# Tuning an antibody Fv against a UbiC transcription regulator-associated domain

The starting design was an antibody Fv, made of heavy-chain (HC) and light-chain (LC) variable domains, modelled against a UbiC transcription regulator-associated domain protein from Clostridium celatum. Nothing was tested at the bench, so all structures and binding effects here are computed predictions.

Target: MLEFKIINASETIADMLKIEKDEFIYSIHRVRYVDDIPVVIEKTYIPLNLIPGMKLADVKGSIYSYIQDKLNLKIQSAHSTVRAYKSTDLDREYLELNLDEPVLEVERVAYLDNGKVFEYSFSRHRYDKFEFKAITVI

Starting design: VH: EVKLQESGGGLVQPGGSMKLSCVASGFNVSNYFQSWVRQSPEKGLEWVAEIKSKAKNYATHYAESVKGKFIISRDDSKSRLYLQMNSLRAEDTGIYYCVLASEYVIEDSYWGQGTSVTVSS VL: DIQLTQSPAFMAASPGEKVTITCSVSSSARSPIIHWYQQKSETSPKPWIYGITILASGVPVRFSGSGSGTSYSLTISSMEAEDAATYYCQQDQEYPHTFGGGTKLEIK

Structure prediction before any mutation:
Amino acid sequence: MLEFKIINASETIADMLKIEKDEFIYSIHRVRYVDDIPVVIEKTYIPLNLIPGMKLADVKGSIYSYIQDKLNLKIQSAHSTVRAYKSTDLDREYLELNLDEPVLEVERVAYLDNGKVFEYSFSRHRYDKFEFKAITVI
Amino acid sequence: EVKLQESGGGLVQPGGSMKLSCVASGFNVSNYFQSWVRQSPEKGLEWVAEIKSKAKNYATHYAESVKGKFIISRDDSKSRLYLQMNSLRAEDTGIYYCVLASEYVIEDSYWGQGTSVTVSS
Amino acid sequence: DIQLTQSPAFMAASPGEKVTITCSVSSSARSPIIHWYQQKSETSPKPWIYGITILASGVPVRFSGSGSGTSYSLTISSMEAEDAATYYCQQDQEYPHTFGGGTKLEIK
């Protein structure tokens, strides 16, 4: 866990969450590990008014379990955009990458079954630990 | 278990000096900012001073009422917080609490039991 | 400086009654994050609700926090005798950090 705070939403984040500028949001910044290897950096924003009372233990456990089980809200869908980038200094530090090694970024907006946005996030993945698969039906 | 214990309070005459200490046990204080909060019947709860962690260069902040009179400091190797109080006046009378909170995550703050300071002739 | 004004300064409630304690924030450029503390006689303040809505460890689920802008509340859905205490709100977003004047809550 790098950071877990409540902040006022910037205009850009508020637009993506479909809330007003300066509304309260959770700001979560963490590195996820698989077999002691750092594989992804996550930056996650969640509206406080929609998802109240979430504490550090809930974030370390399962955010989705808190939302679904404690708040009895139904998660329905997400829209994702995947992009390739050269690694930044932060990517190299936290993901233990060499100069010129790339990352894949997933930008994600997630929805409840009532159409409200409950999560806006960025995930920056090690290039050698991430795979995107899709099946196209015509 | 985290425990905070203040010491060093007591009776002091106006114009005098006193040094408060707080010891933390049960965990590593290095990522936490630490502060002093005082309480009196007249003013209620009043934030006094704060000192940041080493990662934040031990930056200090003071209430205007104590600036220039009080000096906050910490010794992380001994898990101790200090408040040097100079030029004490009756308005500095109260219970002084040691408070510890995370700089990186929102969570419960930790409070000591308090030490009583009485400034009286 | 951000001033916090609590209302009421004193109240009494019967067991089972809903209780609401309000913390009003003086105007500022940005809505501050509000924390709540419970203090009983002869003890130090205890974290009760932090980050506006988050219950501190060991706090019963009958307590809740809410608010935004200049108005914040601590609510007890059903008053119990053990809830009698003084409650303080605090902001720590701007220096100097400030506390409300307290609300003394008694059981009828």

Residues are numbered sequentially along each chain, not by an antibody scheme. In CDR-H3, HC Y104 and I106 formed backbone hydrogen bonds with target F4, while HC V105 and I106 covered target F4, I6 and L56. LC S31, I33, I52 and Y72 gathered around target F24, and CDR-L2 ran along the target loop from P52 to K55.

Each candidate was built from, and compared with, the best design up to that point: the working design.

## LC S31D

LC S31, in CDR-L1, rested against target F24. Aspartate there was predicted to diminish binding sharply, and no reliable pose emerged. Its negative charge may have been unwelcome beside an aromatic ring and the acidic target D22. The starting design stayed.

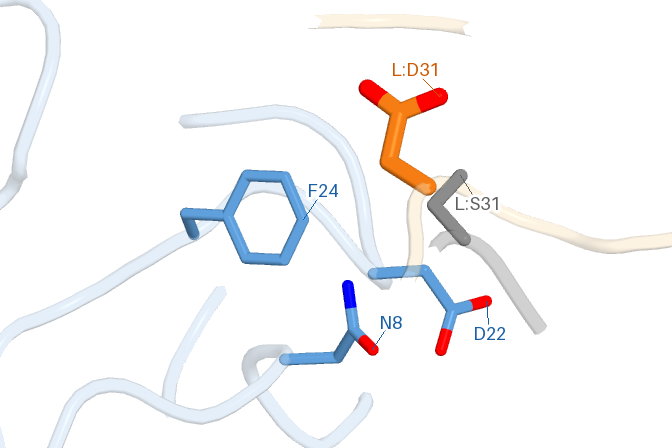
LC S31D near target N8, D22 and F24, with the old side chain gray, the new one orange and target residues blue. Only one of the repeated predictions is pictured each time, with dashes for its possible hydrogen bonds; the text counts only contacts that most of the models share.

## HC E103L/E107F with LC L55I

HC E103 and E107 grazed target K5 and L56, respectively, and LC L55 made a backbone hydrogen bond to target K55. Together, the mutations were expected to hurt badly and were dropped. The complex could not be modelled with confidence, leaving no contacts to show which change mattered.

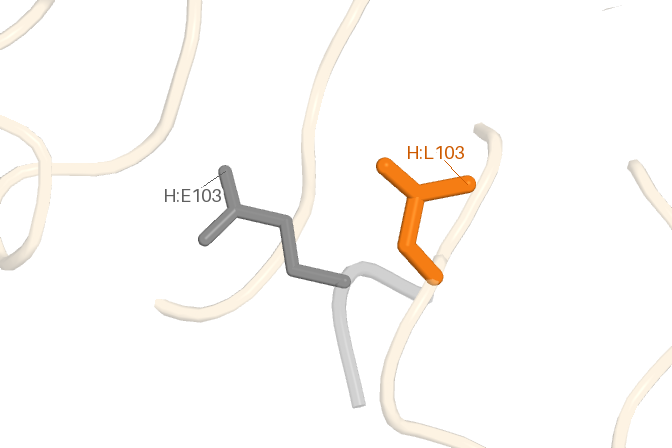
HC E103L, overlaid on the earlier design's pose.

## LC P32M

LC P32 only brushed target F24. Methionine was predicted to diminish binding, so proline stayed. The new side chain hardly reached the ring either, and framework residue LC Y72 lost its contact with it. A flexible replacement for proline may have unsettled the loop.

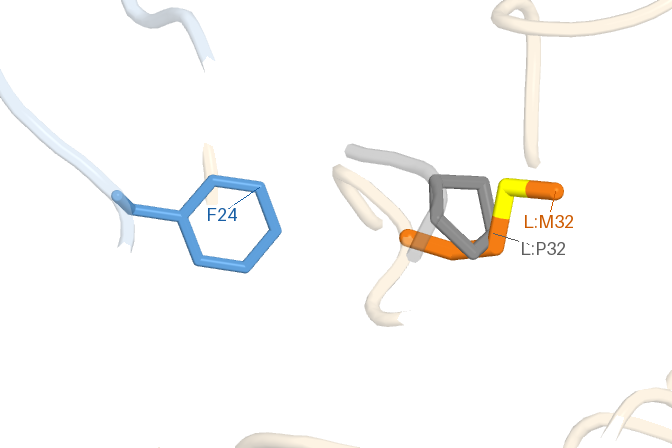
LC P32M beside target F24.

## LC S31A

This mutation removed the hydroxyl from the serine lying against target F24. Predicted binding was essentially unchanged, and the mutation was not kept. Alanine gave up the F24 contact but made a backbone hydrogen bond to target N8, perhaps an even trade.

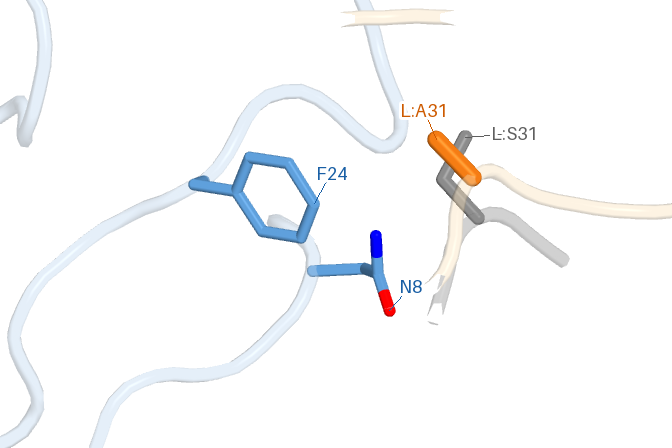
LC S31A with target N8 and F24.

## LC P32I

The proline at the edge of target F24 next became isoleucine. This was predicted to boost binding, and the candidate became the working design. Isoleucine still scarcely met F24, but LC R30 gained a hydrogen bond to target N8. The benefit was probably indirect: a β-branched residue may shape CDR-L1 better than proline or methionine.

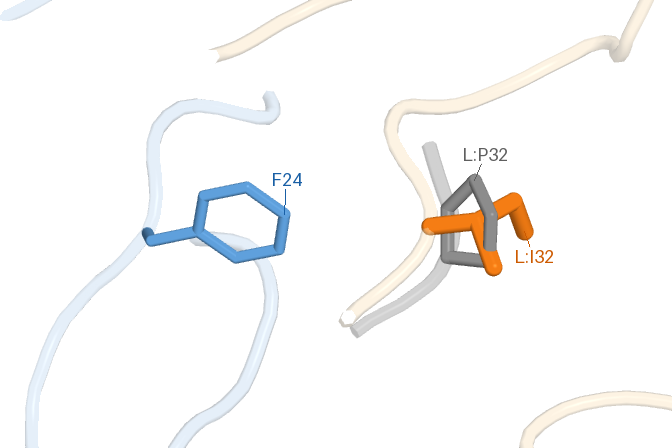
LC P32I beside target F24.

## LC A29G/S31N/I33L

LC A29 had no lasting target contact. LC S31 lay against target F24 and by now had a backbone hydrogen bond to N8, while LC I33 packed on target I6 and F24. The combination was expected to help, and all three mutations were carried forward.

LC N31 kept serine's contacts and added packing and hydrogen bonds with target D22, involving both backbone and side chain. LC L33 covered the same residues as isoleucine, and G29 stayed clear of the target. Asparagine's neutral amide, a good partner for aspartate, offers a plausible explanation, though no candidate isolated it.

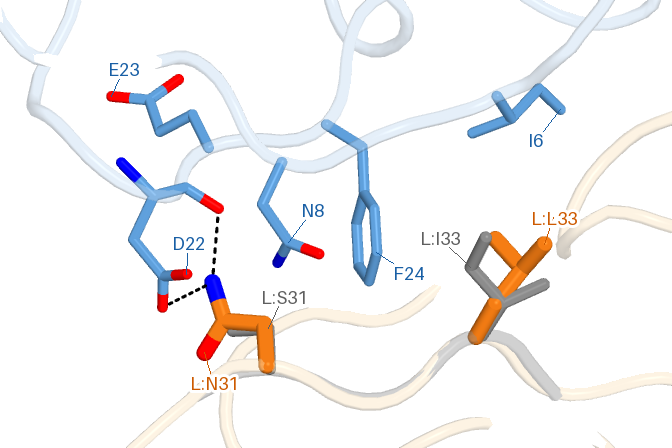
LC S31N/I33L with target I6, N8, D22, E23 and F24.

## HC Y104L with LC N31Q/G51H

HC Y104 paired its backbone with target F4, LC N31 engaged target N8, D22 and F24, and LC G51 lightly touched target I6 and L48. The model predicted that this trio would greatly diminish binding, and it was discarded.

HC L104 preserved the backbone pairing, but the longer LC Q31 retained only the F24 contact. LC H51 pressed on target I6 and HC I106 picked up target K5, while LC I54 left target M54 and LC Y72 left F24. Lost hydrogen bonds and crowding could both have contributed.

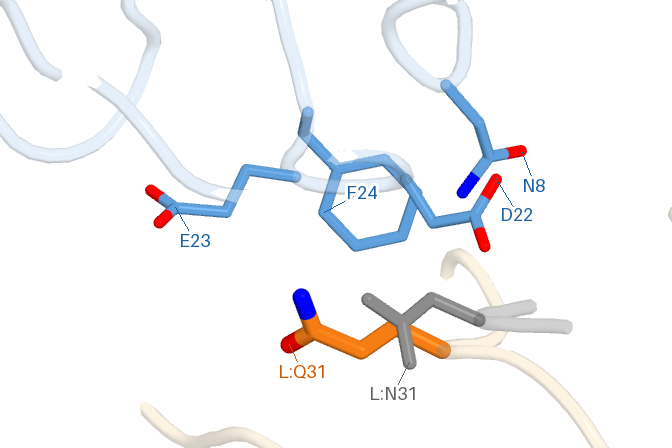
LC N31Q with target N8, D22, E23 and F24.

## LC G51D

Here the glycine skirting target I6 and L48 was changed alone. Aspartate was expected to hurt severely, so glycine remained. LC D51 packed on target I6 and HC I106 reached target K5, but LC I52, I54 and Y72 lost target L48, M54 and F24, respectively. The resemblance to the histidine candidate suggests that a side chain here pushes the light chain out of place.

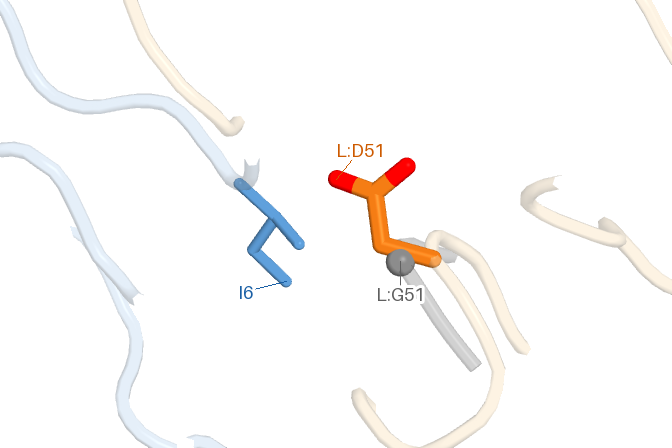
LC G51D beside target I6.

## HC E103Q

HC E103 had only marginal contact with target K5. Glutamine neither helped nor hurt appreciably in the prediction and was not adopted. It did gain a backbone hydrogen bond to K5, but the charge at this position seemed to matter little.

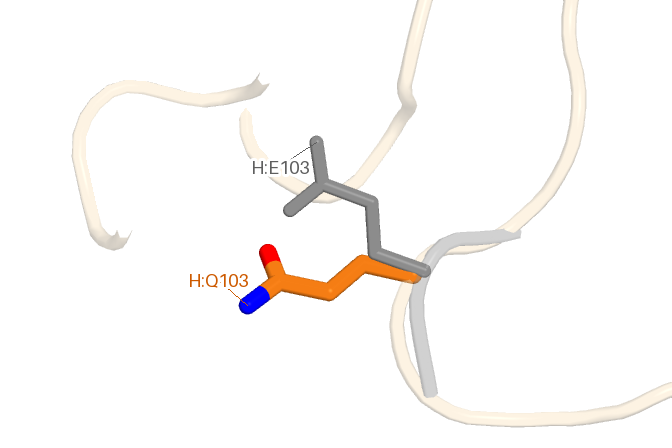
HC E103Q in close-up.

## HC E103D/E107F with LC L33K

The two HC glutamates skimmed target K5 and L56, while LC L33 sat on target I6 and F24. A steep drop in binding was predicted, and the set was rejected. No dependable pose was found. Lysine on a hydrophobic patch is one suspect, but HC E107F also appeared in an earlier candidate that lost its pose.

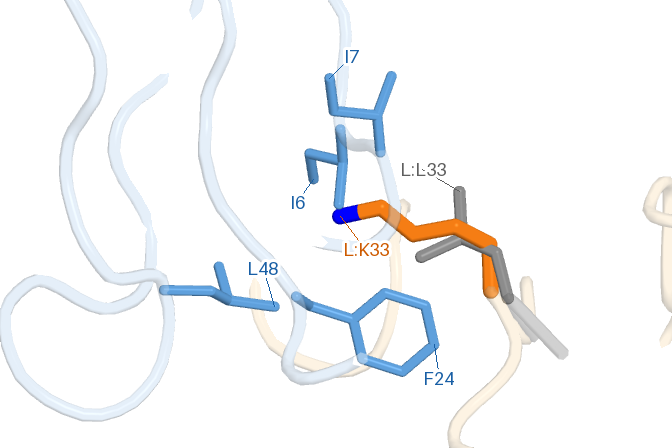
LC L33K, overlaid on the earlier design's pose, with target I6, I7, F24 and L48.

## LC L33Y/G51R/I54L

LC L33 covered target I6 and F24, LC G51 bordered target I6 and L48, and LC I54 lay along target G53, M54 and K55. These mutations were expected to hurt heavily and were left behind. The binder's placement became uncertain. Tyrosine and arginine may have overfilled the space around target I6, though the individual effects could not be separated.

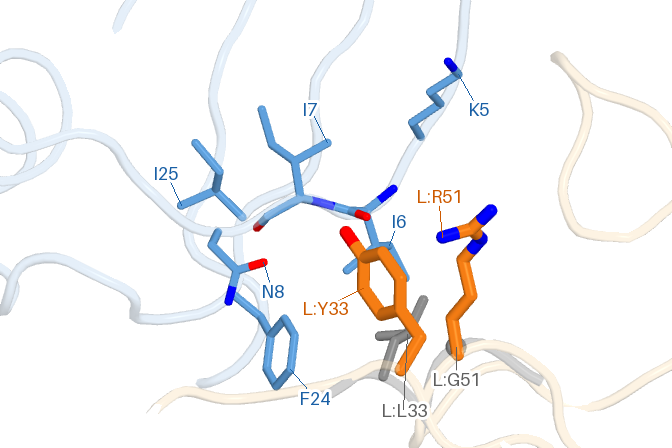
LC L33Y/G51R, overlaid on the earlier design's pose, with target K5, I6, I7, N8, F24 and I25.

## LC L33M

The leucine on target I6 and F24 was swapped for methionine. Binding was predicted to hold steady, and leucine was retained. Methionine covered the same residues, suggesting that this patch accepts various medium-sized hydrophobic side chains.

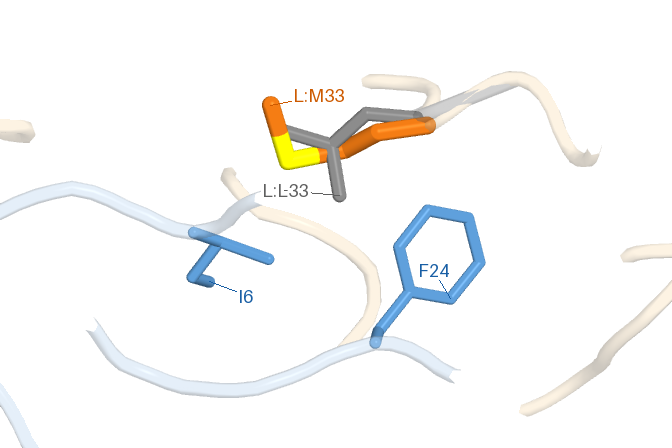
LC L33M with target I6 and F24.

## HC V105L

HC V105 nestled against target F4 and L56. Leucine made no real difference to predicted binding, so valine stayed. The larger side chain kept those contacts and extended to target M1 and E3, but touching more of the target's N-terminus brought no evident gain.

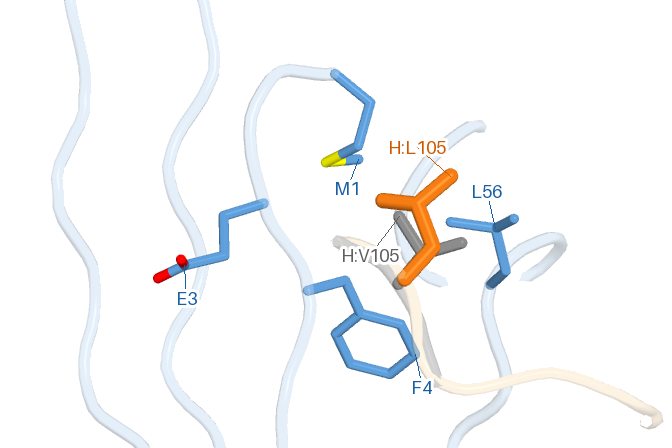
HC V105L with target M1, E3, F4 and L56.

## HC V105Q

The same valine, on target F4 and L56, was changed to glutamine. The expected effect was neutral, and the working design stood. Glutamine packed on target E3 and L56 and hydrogen-bonded to the F4 backbone, which may have offset the lost packing on F4.

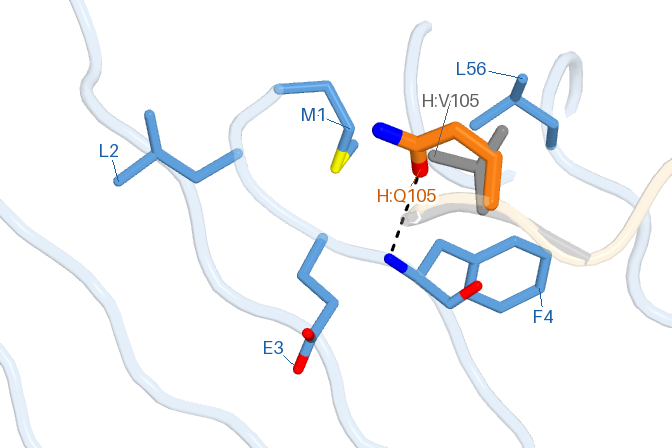
HC V105Q with target M1, L2, E3, F4 and L56.

## HC I106E with LC R30F/Y50F

HC I106 paired its backbone with target F4 and packed on F4 and I6. LC R30 hydrogen-bonded to target N8, and LC Y50 just reached target K55. This candidate was predicted to diminish binding substantially and was set aside.

HC E106 kept its F4 contacts, formed a salt bridge with target K5 and bonded to the I6 backbone, but stopped packing on I6, which LC I54 now touched. Neither new phenylalanine held a target contact, and LC N31 lost much of its grip on target D22. The salt bridge apparently could not make up for the combined losses.

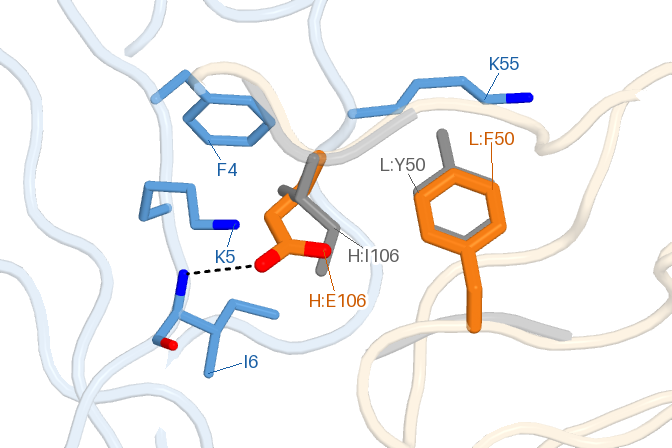
HC I106E and LC Y50F with target F4, K5, I6 and K55.

## The final design

The best design carried LC A29G/S31N/P32I/I33L, all in CDR-L1. Its interface was modelled with confidence, and its predicted binding was far better than the start's.

Final design: VH: EVKLQESGGGLVQPGGSMKLSCVASGFNVSNYFQSWVRQSPEKGLEWVAEIKSKAKNYATHYAESVKGKFIISRDDSKSRLYLQMNSLRAEDTGIYYCVLASEYVIEDSYWGQGTSVTVSS VL: DIQLTQSPAFMAASPGEKVTITCSVSSSGRNILIHWYQQKSETSPKPWIYGITILASGVPVRFSGSGSGTSYSLTISSMEAEDAATYYCQQDQEYPHTFGGGTKLEIK

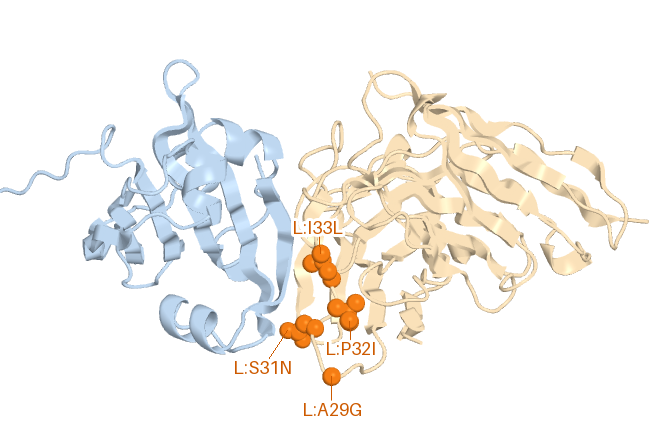
The whole final complex, with the target pale blue, the binder pale orange and the side chains that differ from the start as orange spheres.

## What this target wants

The predictions favor a binder that pairs its CDR-H3 backbone with target F4 and covers target F4, I6, F24 and L48 with hydrophobic side chains. Isoleucine served at HC 106 and LC 52, and isoleucine, leucine or methionine at LC 33, with LC Y72 also against F24. CDR-L2 residues T53, I54 and L55 held the target loop from P52 to K55.

At the polar rim, the favored arrangement has LC R30 reaching target N8 and a short, neutral LC N31 meeting N8 and D22, with isoleucine at LC 32. HC 103 and 105 tolerated the single mutations tried, without predicted gain.

The predictions argue against aspartate at LC 31, methionine at LC 32 and replacing LC G51, where every variant tried fared much worse. Lysine or tyrosine at LC 33, glutamine at LC 31, glutamate at HC 106 and phenylalanine at HC 107 also deserve caution, though they were seen only in combinations.